# Mutating a nanobody against the BON domain of DolP

The target was the BON domain of the Escherichia coli outer membrane lipoprotein DolP.

Target sequence: DDGTLEVRVNSALSKDEQIKKEARINVTAYQGKVLLVGQSPNAELSARAKQIAMGVDGANEVYNEIRQGQ

Starting nanobody, numbered sequentially along the chain: QVQLQESGGGLVQPGSSLRLSCAASGFTFSKRSMAWVRQAPGKGPEWVSSINHLGNYTWYATSVKGRFSISRDNPSKTLYLQMNSLRPEDSAVYYCARTEGAYPYAEEDYRGQGTQVTVSS

All structures and outcomes below were predicted computationally, and none was checked by experiment.

## T99A/G101Y

Computed binding went up sharply with T99A/G101Y. In CDR3, G101 had only grazed target G55, whereas the tyrosine lay against target A12, K15 and V56. Position 99 stayed marginal to target D57. Nearby, binder Y103 gave up target A12 and V56, while binder W59 gained a hydrogen bond to target Q51 and contact with M54 and G55.

An aromatic ring covering that largely aliphatic patch was the likeliest explanation, although neither mutation was tested alone. This mutant became the reference.

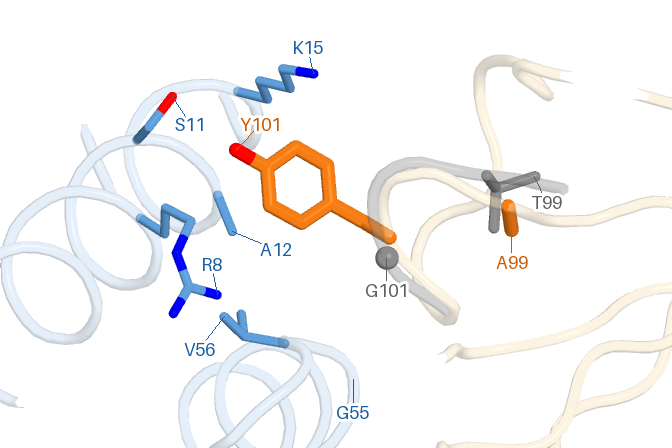
G101Y and T99A, with old side chains in gray, new ones in orange and target residues, including A12, K15 and V56, in blue. Here and below, any dashes link polar atoms that lie close in one sampled model; the description keeps to bonds found in a majority of the models.

## K31S/H53Y/A106P

With K31S/H53Y/A106P, computed binding went down, and the reference was kept. In CDR2, H53 had rested on the target's D57, G58 and A59 loop and hydrogen bonded to its G58 backbone and N60. Tyrosine preserved all but the N60 bond. Binder positions 31 and 106 made little or no contact, and binder E107 gained a salt bridge to target K15. The larger ring may have suited the loop less well, or proline may have constrained CDR3.

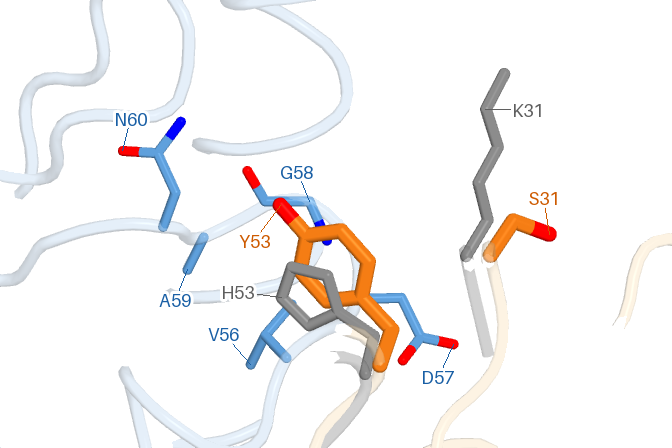
H53Y and K31S, with the target loop from V56 to N60.

## K31S/E108Y

K31S/E108Y also lowered computed binding and was dropped. Position 31 in CDR1 only skimmed target D57 with either side chain, and position 108 in CDR3 had no stable partner on the target. Binder H53 lost its contact with target A59, but the contacts offered no clear explanation.

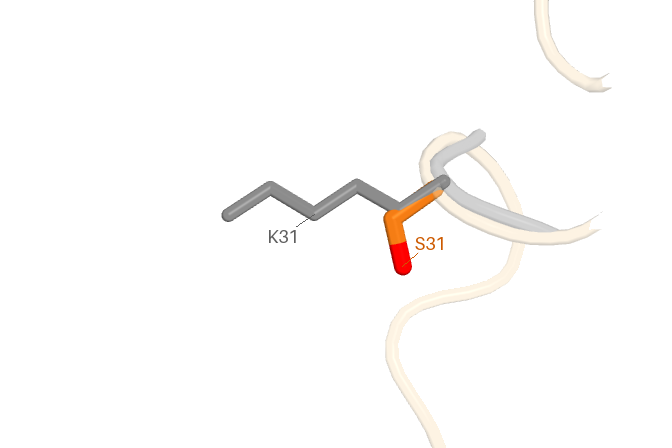
K31S, with no target residue near enough to be drawn.

## K31S/P104Y/A106D

Computed binding fell for K31S/P104Y/A106D, so the reference stood. In CDR3, P104 had leaned on target I52, and tyrosine extended that contact to target A12 and K15. Binder Y103 also reached target R48, while positions 31 and 106 stayed peripheral. The added contacts did not explain the decline. Possibly proline helped shape the loop, or the new ring competed with binder Y101 for the same surface.

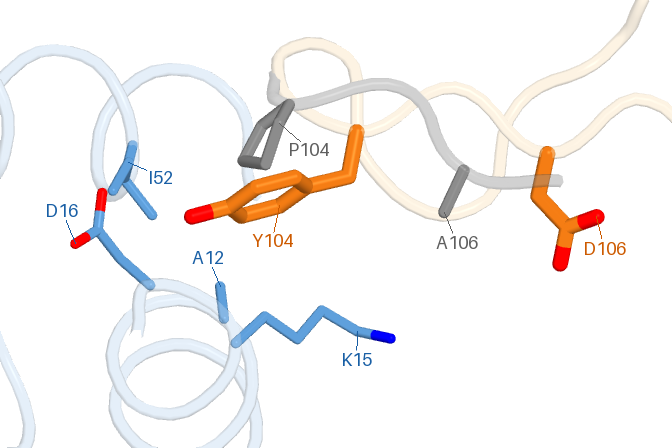
P104Y and A106D, with target A12, K15, D16 and I52.

## K31R/S33H/W59T

K31R/S33H/W59T sent computed binding far down and was discarded. Binder S33 had hydrogen bonded to target D57 through both backbone and side chain, and W59 had covered target M54 and G55 while bonding to Q51. The mutant could not be placed reliably, so its contacts were unknown. Histidine may have been too large for position 33, and threonine would offer much less surface than an indole.

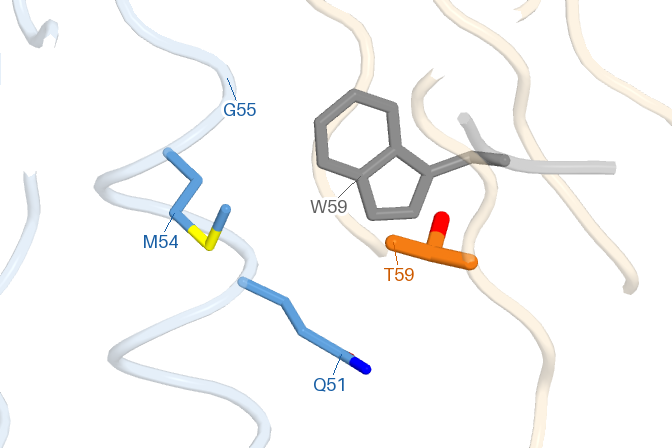
W59T, with target Q51, M54 and G55.

## K31S/A106D

Computed binding was essentially unchanged by K31S/A106D, and the reference stayed. Binder D106 formed a salt bridge with target K15, and binder S33 and N52 gained hydrogen bonds to the target backbone. Perhaps offsetting these, binder W59 lost its bond to target Q51 and its contact with M54.

Since the same pair had fared worse with P104Y added, that earlier decline pointed to P104Y.

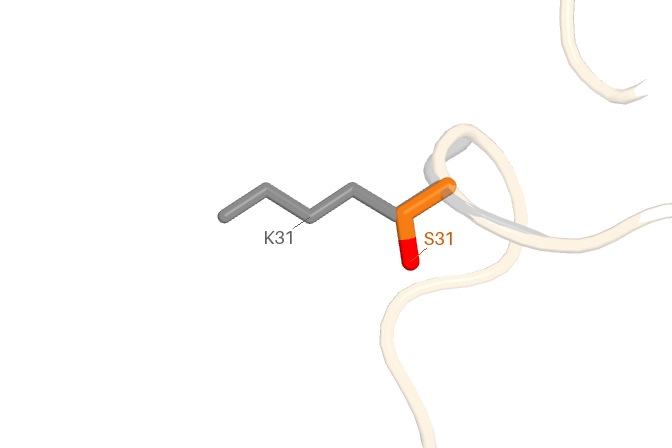
K31S, shown without target residues because none lay close enough.

## N52I/Y103S

A large drop in computed binding followed N52I/Y103S, which was not kept. In CDR3, Y103 had lain against Q51 and I52 on a target helix, while N52 in CDR2 had only brushed target M54. No dependable complex emerged. Serine probably left the helix uncovered, though a branched isoleucine could also have disturbed CDR2.

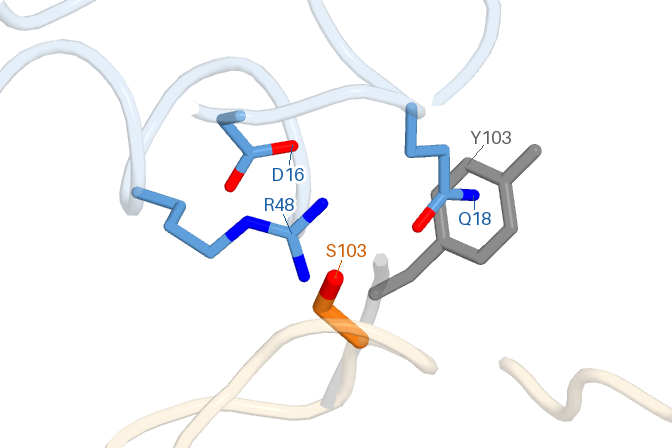
Y103S, with the old binder laid onto the new pose beside target D16, Q18 and R48.

## A99Y/Y101E/P104L

Computed binding went down steeply with A99Y/Y101E/P104L, leaving the reference in place. These CDR3 mutations removed the ring that had covered target A12, K15 and V56, replaced the proline beside target I52, and added bulk at position 99. The predicted placement was too uncertain to read contacts from, and any of the three could have contributed.

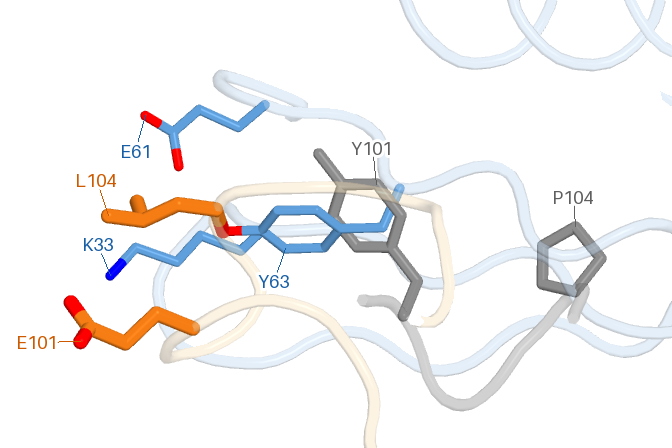
Y101E and P104L, with the old binder overlaid on the new pose near target K33, E61 and Y63.

## K31R/Y101E

K31R/Y101E brought computed binding down and was set aside. Binder E101 still touched target A12 and formed a salt bridge with K15, but no longer reached V56. Binder P104 lost target I52, and R31 stayed marginal. New hydrogen bonds from binder N56 and Y57 to the target backbone did not make up the difference. The patch around position 101 seemed to prefer a broad aromatic surface to a complementary charge.

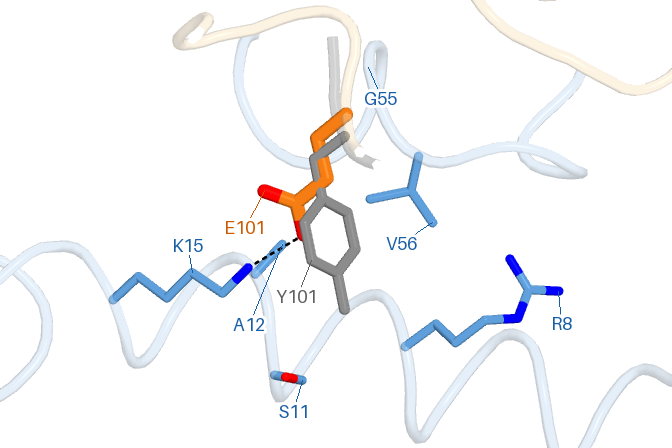
Y101E, with target residues including A12, K15 and V56.

## K31D/R32Y/N52Y

For K31D/R32Y/N52Y, computed binding plunged, and the reference was retained. In CDR1, R32 had formed a salt bridge with target D57. Tyrosine could not supply that charge, and an aspartate at binder position 31 may have added repulsion. Binder position 52, near target M54, also became much bulkier. Without a trustworthy pose, these explanations remained guesses.

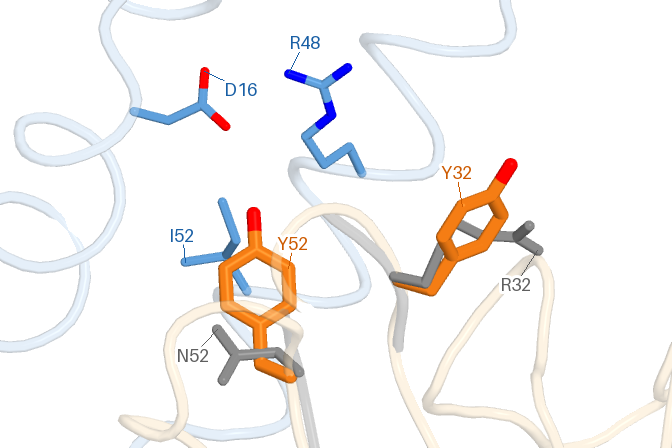
N52Y and R32Y, with the old binder superimposed on the new pose near target D16, R48 and I52.

## H53N/Y103W

H53N/Y103W left computed binding about level and was not adopted. Binder N53 kept the hydrogen bond to the target G58 backbone but lost histidine's other contacts. Binder W103 held target Q51 and I52 and added R48. Elsewhere, binder N56 and Y57 bonded to the target backbone, and E107 paired with target K15. Gains may have balanced losses, and position 103 appeared to tolerate another aromatic.

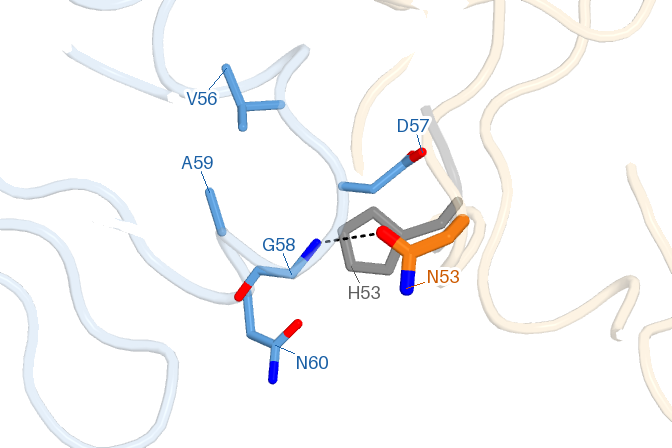
H53N, with target V56, D57, G58, A59 and N60.

## K31N/S33K/E100N

Computed binding dropped a long way with K31N/S33K/E100N, which was rejected. Binder K31 and E100 had made only glancing contacts, whereas S33 had hydrogen bonded to target D57. The mutant had no well-defined position on the target. Lysine might look like a partner for D57, but, as with histidine earlier, there may have been no room for it.

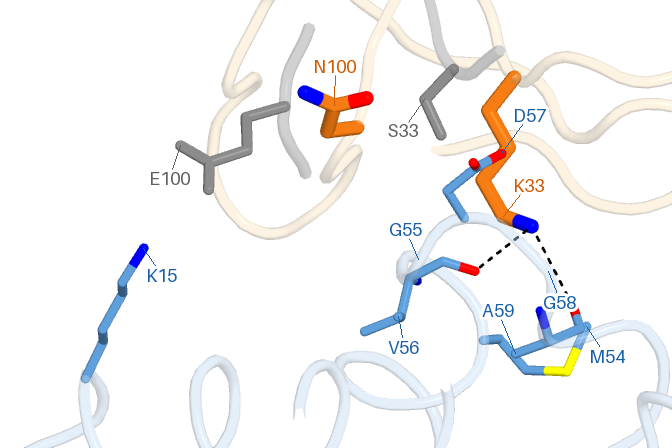
S33K and E100N, with target K15 and the stretch from M54 to A59.

## S33A/L54N/T58I

S33A/L54N/T58I raised computed binding and became the new reference. Binder A33 kept the backbone hydrogen bond to target D57, suggesting that the serine hydroxyl was dispensable. In CDR2, N54 hydrogen bonded to target N60, where leucine had simply rested, and position 58 made no lasting contact.

Binder N56 and Y57 gained bonds to the backbone of target N60 and V62, respectively. Binder H53 shifted its packing from target D57 to N60, and P104 lost target I52. CDR2 may have settled more favorably, but no single mutation could be credited.

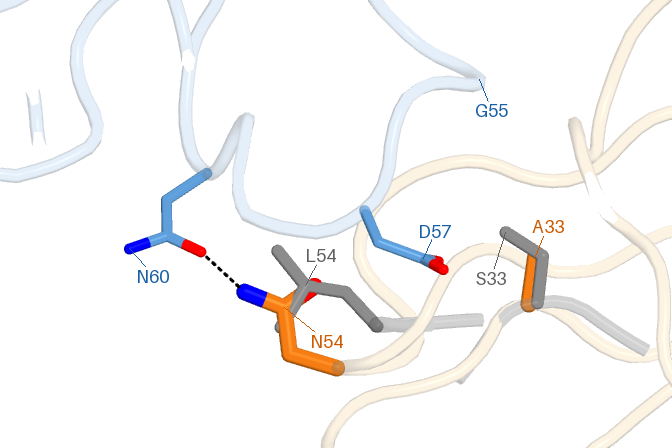
S33A and L54N, with target G55, D57 and N60.

## N54L/A99T/A106T

Computed binding edged up with N54L/A99T/A106T, making this the reference. The first two mutations restored starting residues. Binder L54 traded the hydrogen bond to target N60 for packing, and H53 moved back from target N60 onto D57. Neither CDR3 position held a steady contact, so the source of the slight gain was unclear. The earlier improvements evidently did not require keeping binder N54 or A99.

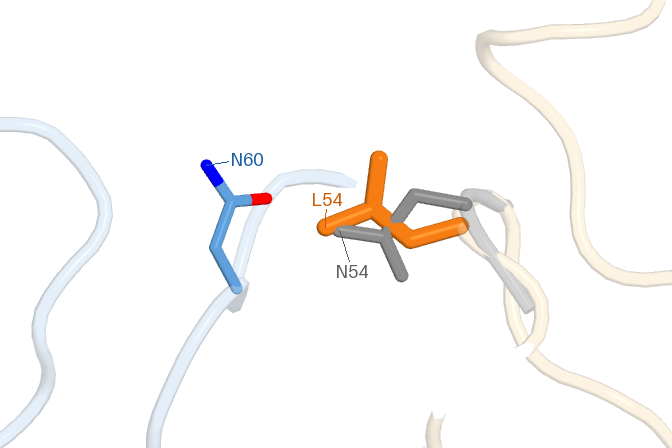
N54L, with target N60.

## E100I/P104R

E100I/P104R pushed computed binding down and was not carried forward. Binder I100 lost the salt bridge to target K15, and R104 lost proline's faint contact with target I52. Binder H53 and N56 also lost their bonds to the target backbone, although others appeared, including one from binder Y101 to target S11. Removing an acid while adding a base may have made CDR3 less suited to a surface bearing K15 and R48.

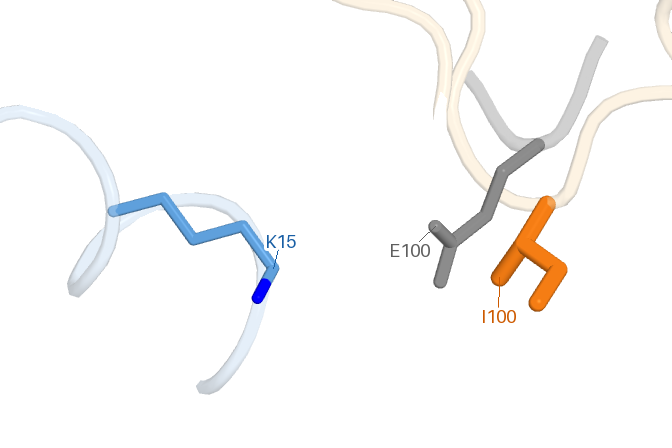
E100I, with target K15.

## A33S/E100I/T106G

Computed binding hardly moved with A33S/E100I/T106G, so the reference remained. Binder S33 kept the backbone bond to target D57, and position 106 still had no regular partner. E100I again removed a salt bridge to target K15, but this time binder E107 supplied one. The glutamate at 100 thus looked replaceable, and the previous decline may have reflected P104R or the lack of a substitute acid.

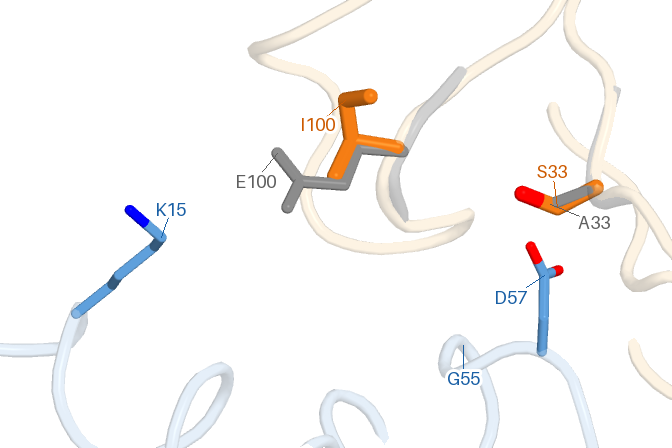
A33S and E100I, with target K15, G55 and D57.

## R32H/Y57W/W59Q

With R32H/Y57W/W59Q, computed binding fell heavily, and the reference was kept. Binder R32 had paired with target D57, Y57 had touched target M54 and E61 and bonded to the V62 backbone, and W59 had engaged target Q51, M54 and G55. No reliable arrangement was predicted. A mostly neutral histidine, a larger ring at 57 and the missing indole at 59 were all plausible causes.

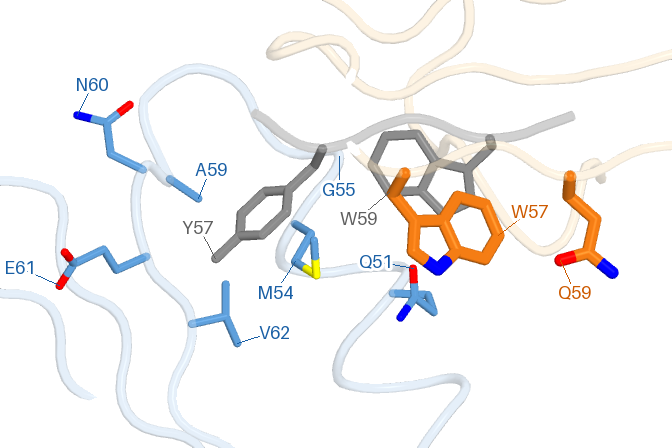
Y57W and W59Q, with target residues including Q51, M54, E61 and V62.

## The resulting design and what the predictions favored

The best design was the reference established by N54L/A99T/A106T. It differed from the start by S33A/T58I/G101Y/A106T, and its computed binding was far higher.

Final sequence: QVQLQESGGGLVQPGSSLRLSCAASGFTFSKRAMAWVRQAPGKGPEWVSSINHLGNYIWYATSVKGRFSISRDNPSKTLYLQMNSLRPEDSAVYYCARTEYAYPYTEEDYRGQGTQVTVSS

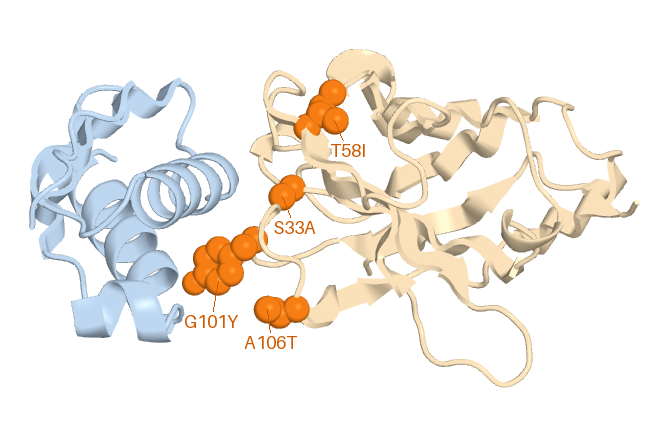
The whole final complex, with the target in pale blue, the binder in pale orange and side chains that differ from the start as orange spheres.

On the target's helical surface, the predictions favored aromatics from CDR3: tyrosine at 101 over target A12, K15 and neighboring V56, and tyrosine or possibly tryptophan at 103 over target Q51 and I52. Between them, binder A102 made a backbone hydrogen bond to target G55. Binder E100 paired with target K15, a role that another nearby acid seemed able to fill.

Around target D57, the favored designs had arginine at binder position 32 and a small residue, alanine or serine, at 33. In CDR2, H53, L54 and N56 followed the target loop through N60, while the rings of Y57 and W59 covered target M54 and added hydrogen bonds.

The predictions argued against glutamate at binder position 101 and against replacing P104 with a large side chain. Mutants with bulky residues at 33 or 52, or without R32, W59 or an aromatic at 103, all fared far worse, though those mutations always came with others. Extra salt bridges were no guarantee of higher computed binding, and preserving the aromatic surfaces and close backbone contacts appeared to matter more.